# A nanobody interface on a DUF6883 domain

The binder covers a surface of the DUF6883 domain-containing protein from Cytophagales where a sheet meets helices and their adjoining loops. This surface mixes lysines and an arginine with tyrosines and small side chains. The binder is a nanobody (VHH), and both chains are numbered sequentially, without an antibody numbering scheme.

Target sequence: MHLPNFSNAYIDLKKLSEYCLNDDHPIGKYKARLFKSALNISKEHATILKNEILRKLPTSEAALGGKDHFGIRYSVNIKIVIFEKEAKVCTAWIIKEGESFPRLTSCYIKK

Starting nanobody: QVQLQESGGGLVQPGGSLRLSCAASGFTLSNYDMSWVRQAPGEGREWVSSIMWPGGDTFYAKSVKGRFTIARDNVKNTLYLLMDSLKSDDTAVYYCAKEKDGDLLRADSWGQGTQVTVSS

In silico complex, binder last:
């Protein structure tokens, strides 16, 4: 299956620049280091990563995660190519209760 | 309401082992990134380990890699930290933390902590 309503998927750029790609984040710094080593990207490349994730959603397989009172969760493993480097990126999404579009909750380089 | 309750701490000799537990209620633990964080006396909080959603990949601080194992039991809605080869530097209060949609841990959901003391 594909991510439901992927054409309206939303990525808050701060989740990338201030968390997933932020080498100074107390938790996210280990994600950021993997992004640097695998794709040679850091927080200043957040827009590049955002655009590559969105561009790949139509051709990427989604998996149903779980449902609770917050919403329905999905995961999408995406092959990302940036600066001629390639890595599998695991992306996490939620369609919140009462909404119809997926929001990115996190992403990390898949080991 | 979201609640996290750590247990399983105690006094242990160097080289010993402990298993910490974090019982979660008010949310499904397996739908979130979950972390262990510790705080030694007079120190700031130090990230120890995380288990990721999606995929279940695990990450460890350099100081504990190879000695600690993070795991979860989705049926019991419980997070674990299996600690082996304990050292005096591991003495701390250990907290279980739920990440809010990839945001910083410190505002949303932390347990009360469980004390681990490693001394001879």
């Amino acid at each position: 299956m594909h991510l439901p309503n992927f054409s309206n998927a939303y990525i808050d750029l701060k989740k990338l620049s201030e968390y997933c790609l932020n080498d100074d984040h107390p938790i996210g710094k280990y994600k950021a280091r993997l992004f640097k080593s695998a794709l040679n990207i850091s927080k200043e490349h957040a827009t590049i990563l955002k655009n590559e994730i969105l561009r790949k959603l139509p051709t990427s397989e989604a998996a149903l995660g779980g449902k609770d009172h917050f919403g329905i969760r999905y995961s999408v493993n995406i092959k990302i190519v940036i600066f001629e480097k390639e890595a599998k990126v695991c992306t996490a999404w939620i369609i919140k209760e009462g909404e119809s579009f997926p929001r990115l909750t996190s992403c990390y380089i898949k080991k | 309401q979201v609640q996290l309750q750590e247990s399983g701490g105690g006094l242990v000799q160097p080289g010993g082992s402990l298993r910490l537990s974090c019982a979660a209620s008010g949310f499904t633990l397996s739908n979130y990134d979950m972390s262990w964080v510790r705080q030694a006396p007079g120190e700031g909080r130090e990230w120890v380990s995380s288990i990721m959603w999606p995929g279940g990949d695990t990450f460890y601080a350099k100081s504990v890699k190879g000695r600690f194992t993070i795991a979860r039991d989705n049926v019991k809605n419980t997070l674990y930290l299996l600690m082996d080869s304990l050292k005096s530097d591991d003495t701390a209060v250990y907290y279980c933390a739920k990440e809010k949609d990839g945001d910083l841990l410190r505002a949303d959901s932390w347990g009360q902590g469980t004390q681990v003391t490693v001394s001879s």

Nothing is measured in a laboratory: the structures are predicted, and each effect reflects how the model rates the interface. Each step applies replacements to the baseline, the best design up to that point.

## CDR1 and the strand carrying target R73

Step 1 combines T28->D, Y32->D and P54->I, and is predicted to be harmless. Binder Y32 lies against target F70 and R73 and hydrogen bonds to the arginine, which D32 hardly reaches. Position 28 loses only a marginal contact with target D68, while I54 in CDR2 keeps the proline's contacts with the sheet. The tyrosine's interactions appear dispensable here. The starting design remains the baseline.

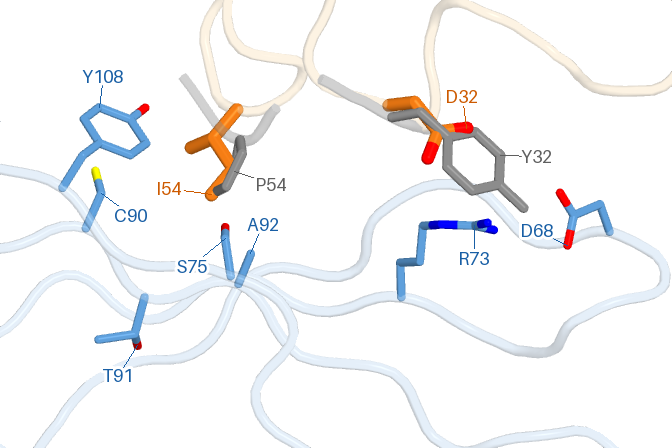
P54->I and Y32->D near target R73, S75 and A92, with old side chains gray, new ones orange and target residues blue. These views use one predicted model apiece and draw its polar contacts as dashes; the discussion ignores those that don't recur across predictions.

With Y32->K and E99->Y in step 2, predicted binding is reduced. Binder K32 forms a salt bridge with target D68 but brings its positive charge close to target R73. In CDR3, Y99 loses the glutamate's hydrogen bond to target Y19 and finds no stable partner. Either the repulsion or the lost bond could be responsible, and neither replacement is kept.

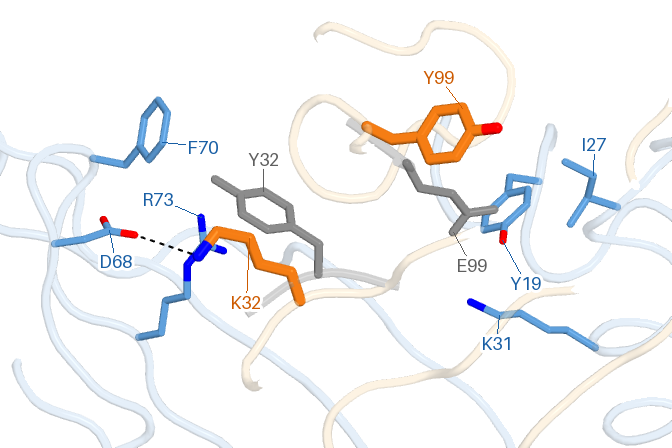
Y32->K and E99->Y beside target Y19, D68 and R73.

Step 3 introduces N31->F and D33->E, and the pair is predicted to be helpful. Where the asparagine rests only on target R73, F31 also spreads across G66, K67 and D68. Binder E33, one carbon longer than aspartate, keeps the salt bridge to target K31 and hydrogen bonds to target Y19, which loses its bond to binder E99. Broader packing and longer reach may both contribute. This design becomes the baseline.

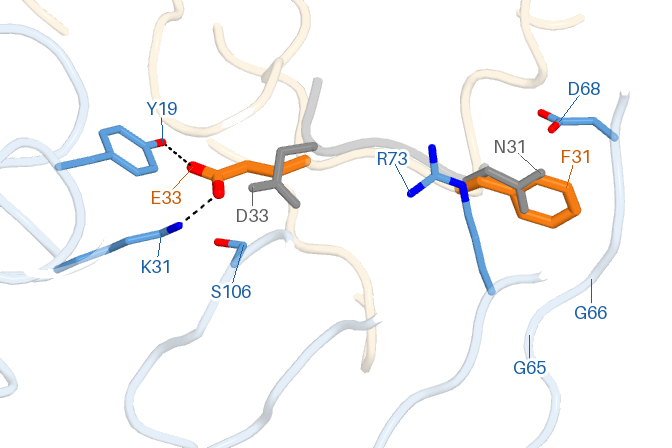
N31->F and D33->E with target Y19, K31, G66, D68 and R73.

## CDR2 and the sheet around target Y108

After F31->R, W53->D and F59->M in step 4, the nanobody is much less likely to bind, by the model. R31 covers less of the target strand than the ring does, and D53 gives up most of the tryptophan's packing against target R73, Y74 and A92. M59 retains target Y30, L34 and Y108. Lost packing is a plausible cause, though no single position can be blamed, and the set is dropped.

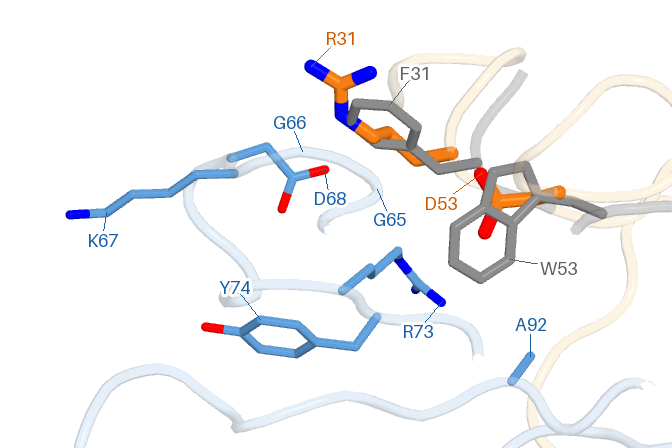
F31->R and W53->D near target G66, R73, Y74 and A92.

Step 5, G26->S with F59->G, is predicted to be harmful. Binder position 26 stays peripheral, grazing target H69. Glycine at 59 removes a ring that sits against target Y30, L34, Y108 and K111, and binder D57 loses its hydrogen bond to Y108. Uncovering this largely hydrophobic patch is the likelier explanation, and the baseline stands.

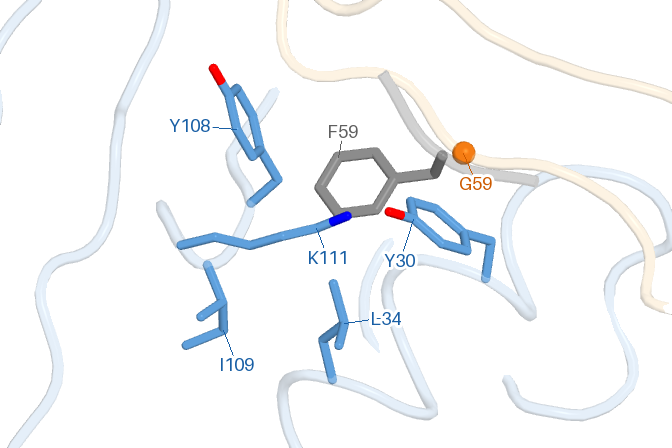
F59->G beside target Y30, L34, Y108 and K111.

In step 6, P54->F and L104->A improve predicted binding. F54 leaves the proline's site around target S75, C90 and A92 and lies against G65 and R73. Binder W53 gains a hydrogen bond to target S75 and packing against S106 and Y108. In CDR3, A104 gives up the leucine's contacts with target Y19 and I27. The gain may come from the reseating of CDR2, and both replacements enter the baseline.

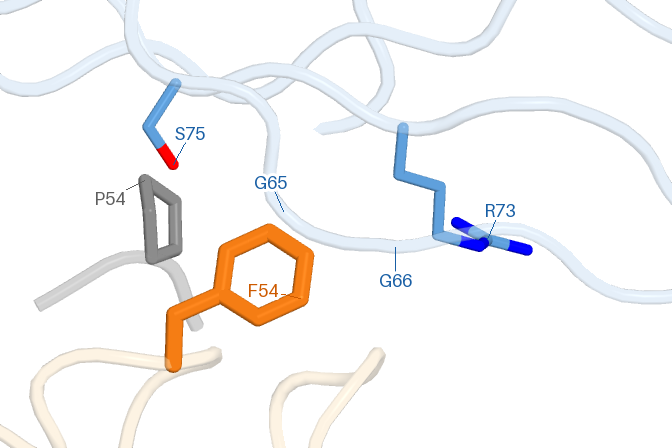
P54->F near target G65, R73 and S75, with the old binder laid onto the new pose.

Step 7 makes D57->W and D101->R, and predicted binding is greatly reduced. In the baseline, binder D57 hydrogen bonds to target Y108 and pairs with K110, while binder D101 pairs with target R73. The model cannot place the variant reliably, so its contacts are unknown. Removing acids that face basic residues is a reasonable suspect, and the variant is discarded.

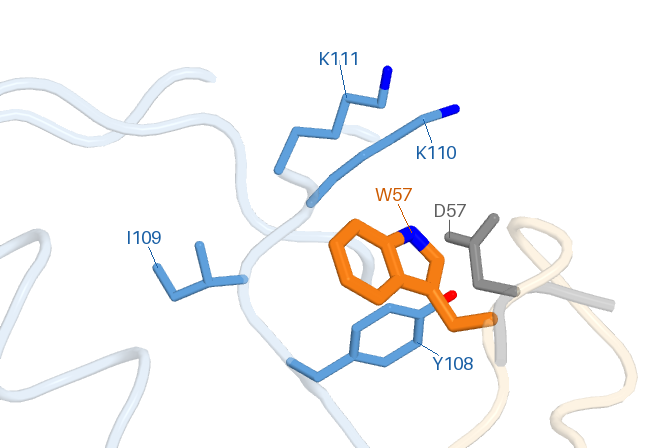
D57->W with target Y108, I109, K110 and K111.

Step 8 restores starting residues through F31->N, E33->D and F54->P, which is predicted to be very harmful. N31 touches only target R73. D33 keeps the bridge to target K31 but exchanges hydrogen bonds to Y19 and Y30 for one to S106. P54 returns to its former site, and binder W53 loses its hold on target S75 and S106. Binder A104 alone evidently cannot sustain the earlier gains, and the baseline is retained.

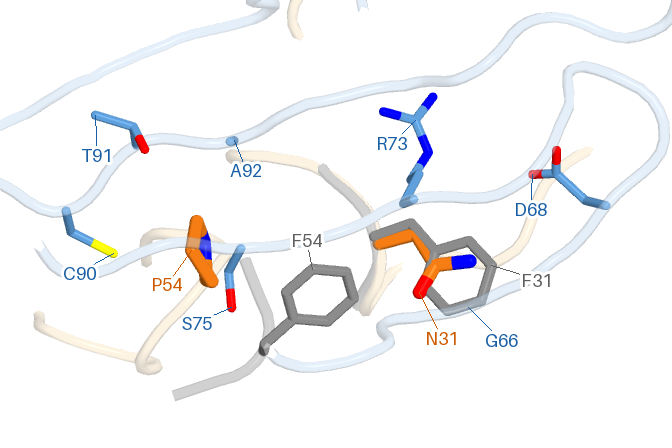
F54->P and F31->N near target R73, S75 and A92, with the old binder laid onto the new pose.

M52->Y and F54->Q, in step 9, leave the design far less likely to bind, by the model. Y52 keeps target Y108 but trades Y30 for A92. Q54 abandons the ring's contacts with target G65 and R73 and hydrogen bonds to S75, while binder W53 loses its own bond to that serine. Binder E33 also loses its bond to target Y19, suggesting a disturbance beyond CDR2. Neither replacement is carried forward.

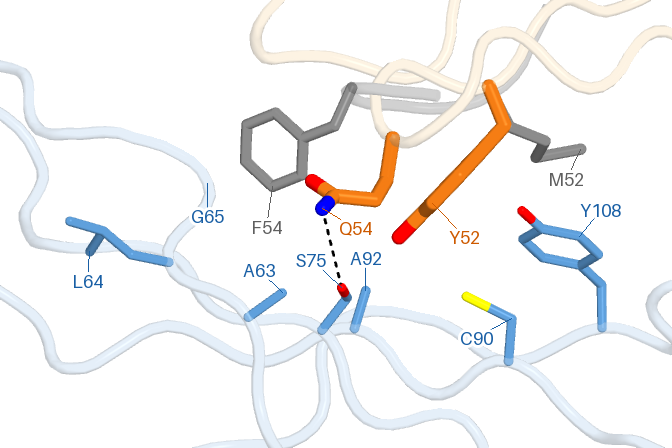
F54->Q and M52->Y beside target G65, S75, A92 and Y108.

## The helical side around target Y19 and K31

Step 10 pairs E33->R with L105->V, and predicted binding falls sharply. R33 still hydrogen bonds to target Y19, but it puts a positive charge beside target K31 in place of a salt bridge. V105 loses only a faint contact with target H25. The charge reversal is the more probable cause, and the baseline holds.

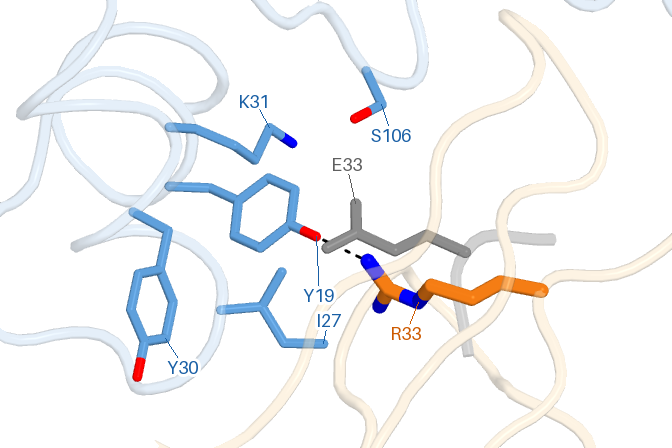
E33->R among target Y19, I27, Y30 and K31.

In step 11, E33->D and L105->W are predicted to be strongly harmful. D33 preserves the bridge to target K31 but not the hydrogen bonds to Y19 and Y30, and W105 finds no lasting contact. Binder W53 also shifts away from target S75 and S106. Reach may matter at position 33 as well as charge, although that replacement is not isolated. The pair is dropped.

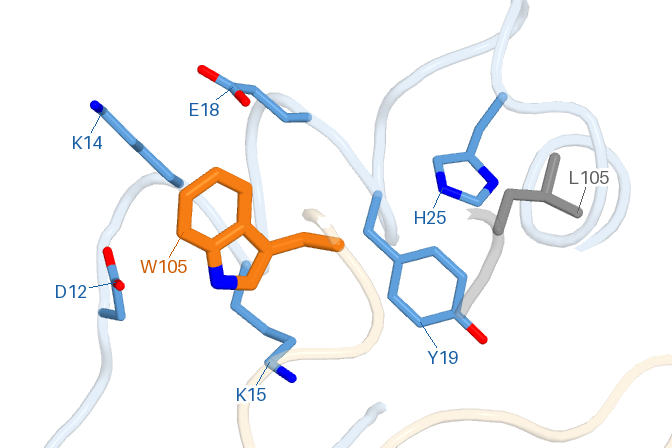
L105->W near target K15, Y19 and H25, with the old binder laid onto the new pose.

## Aromatic and acidic contacts across the CDRs

Step 12 applies Y32->Q, W53->F and D101->Q, and predicted binding is essentially unchanged. Q32 and Q101 give up a hydrogen bond and a salt bridge, respectively, to target R73. F53 cannot hydrogen bond to target S75 but still lies against C90, A92 and Y108, and binder F54 picks up contact with that serine. The lost polar interactions seem dispensable or compensated. With no gain, the baseline stays.

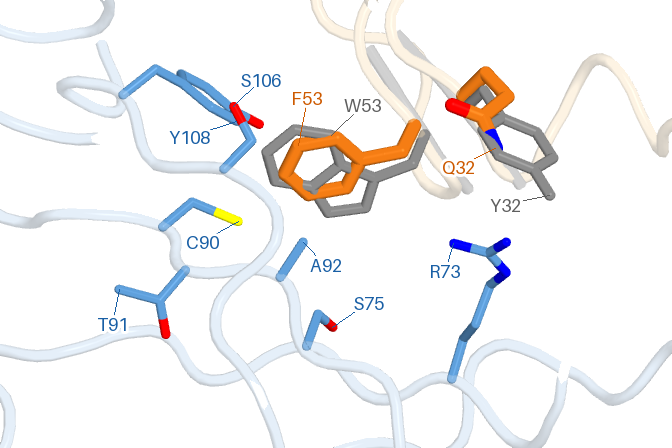
W53->F and Y32->Q with target R73, S75, C90, A92 and Y108.

The model finds binding much less likely in step 13, with F31->I, D57->F and D101->K. It settles on no trustworthy pose, so only the old contacts offer clues. The replacements remove the ring lying along target G66 to D68 and the acids paired with target K110 and R73. As in step 7, a more positive binder may suit this basic surface poorly. None is kept.

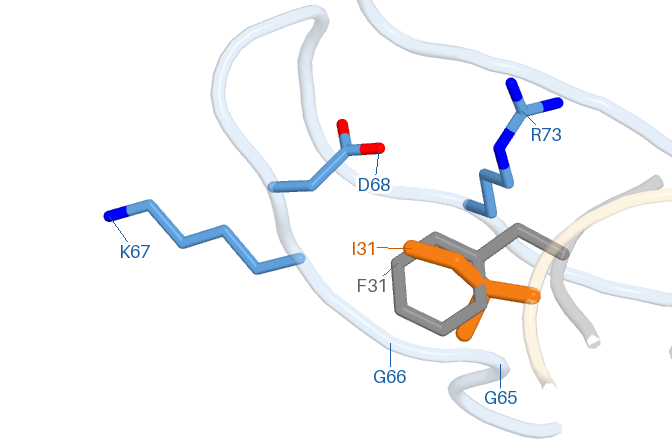
F31->I beside target G66, K67, D68 and R73.

Step 14 makes F31->N and E33->D, and predicted binding is greatly reduced. N31 contacts target G66 and R73, with a backbone hydrogen bond to the latter, but no longer covers K67 and D68. D33 retains only the bridge to target K31. Binder F54 is still present, unlike in step 8, so the pair at 31 and 33 matters in its own right. The baseline keeps F31 and E33.

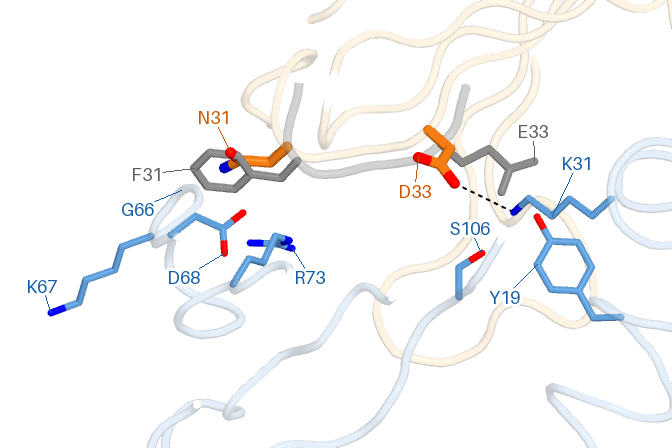
F31->N and E33->D with target Y19, K31, G66, D68 and R73.

F31->P, E33->N and E99->F together are predicted to be very harmful in step 15. No reliable complex emerges for this variant. It lacks the ring at 31, the charge facing target K31, and binder E99, which in the baseline pairs with target K15 and hydrogen bonds to S106. Any of these losses could contribute, and the set is rejected.

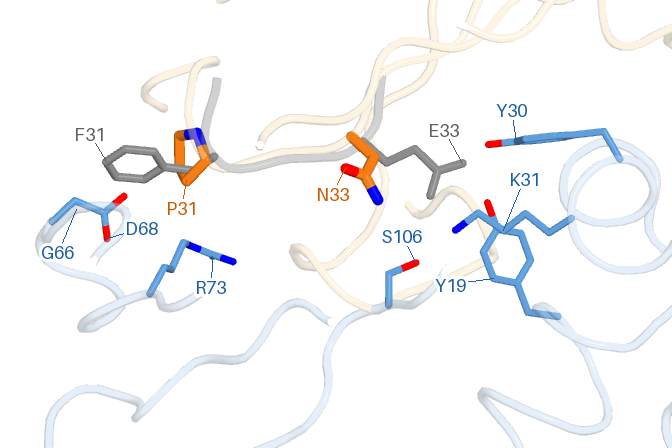
F31->P and E33->N near target Y19, K31 and R73, with the variant laid onto the earlier design's pose.

Step 16 brings F31->H, S50->T and E99->T, with a large drop in predicted binding. The pose shifts: H31 only brushes the target strand that phenylalanine covers, T50 scarcely reaches target Y30, and T99 loses the links to target K15 and S106. Because the whole binder moves, cause and consequence are hard to separate. The baseline is unchanged.

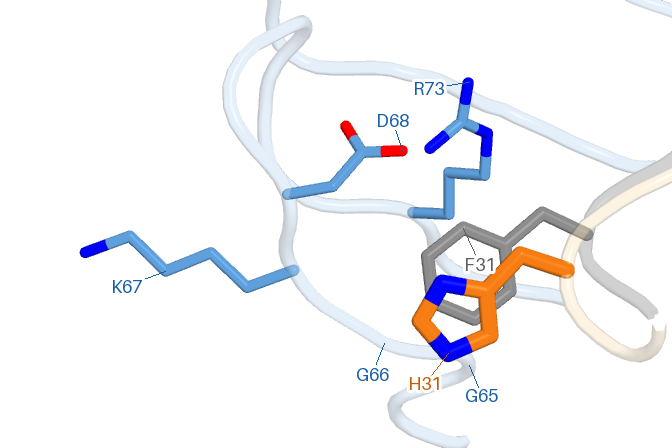
F31->H beside target G66, K67, D68 and R73.

With Y32->F, W53->P and L105->W in step 17, the nanobody is more likely to bind, by the model. F32 loses the hydrogen bond to target R73 but rests against both R73 and F70. P53 keeps only target S106 from the tryptophan's broad footprint, a loss that does not explain the gain. W105 now lies against target Y19 and H25, contacts it lacks in step 11, so its fit apparently depends on the surrounding residues. All three replacements join the baseline, with no separate credit.

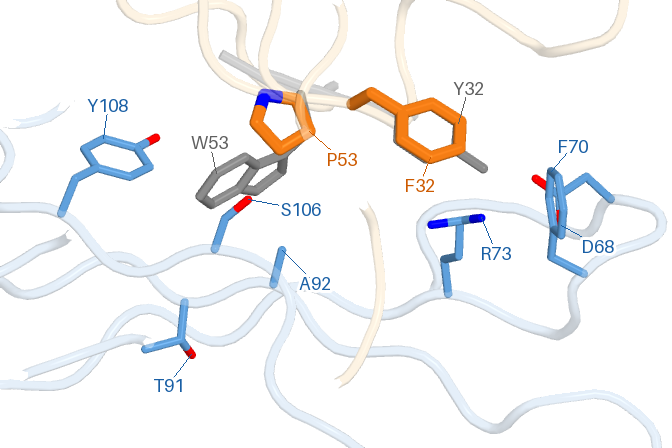
W53->P and Y32->F with target F70, R73, A92 and S106.

Step 18, F32->N with D57->E, is predicted to be harmless. N32 loses the ring's packing against target F70 and barely reaches R73, while binder T28 gains a hydrogen bond to target D68. E57 no longer hydrogen bonds to target Y108 but still rests on it and pairs with K110. The preserved charge may explain the tolerance. Neither replacement is adopted.

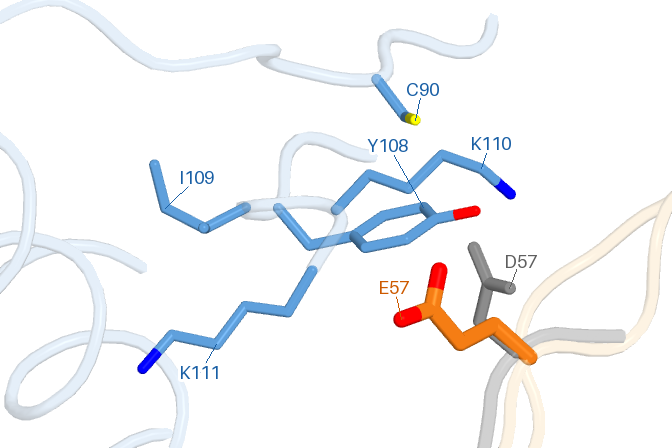
D57->E near target C90, Y108 and K110.

## The whole interface

The best design comes from step 17. It carries N31->F, Y32->F, D33->E, W53->P, P54->F, L104->A and L105->W. Its predicted binding is much improved over the start, and the model is confident in its interface.

Final nanobody: QVQLQESGGGLVQPGGSLRLSCAASGFTLSFFEMSWVRQAPGEGREWVSSIMPFGGDTFYAKSVKGRFTIARDNVKNTLYLLMDSLKSDDTAVYYCAKEKDGDAWRADSWGQGTQVTVSS

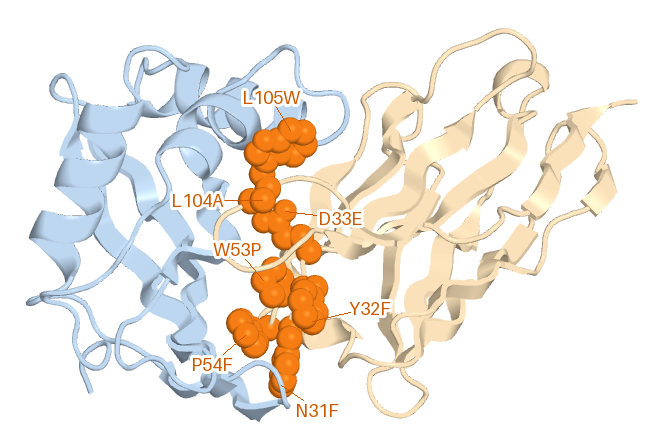
The final complex, with the target pale blue, the binder pale orange and side chains that differ from the start as orange spheres.

The predictions favor a binder that combines aromatic packing with acids facing the target's basic residues. The clearest preference is for phenylalanine at 31, spread over target G66, D68 and R73, together with glutamate at 33, reaching both target K31 and Y19. Binder F54 against target G65 and R73, and F59 over target Y30, L34 and Y108, extend the packing. The favored design also has acids at 57, 99 and 101, facing target K110, K15 and R73, although glutamate at 57 and glutamine at 101 are tolerated.

Binder positions 32 and 53 accept a wider range of side chains, and tryptophan at 105 engages the target only in some contexts. Since every step changes several residues, preferences at single positions remain inferences. The predictions disfavor designs that put positive charge near target K31 or R73, replace the phenylalanine at 31, shorten the acid at 33, strip the side chain from 59, or give up the acids at 57 and 99.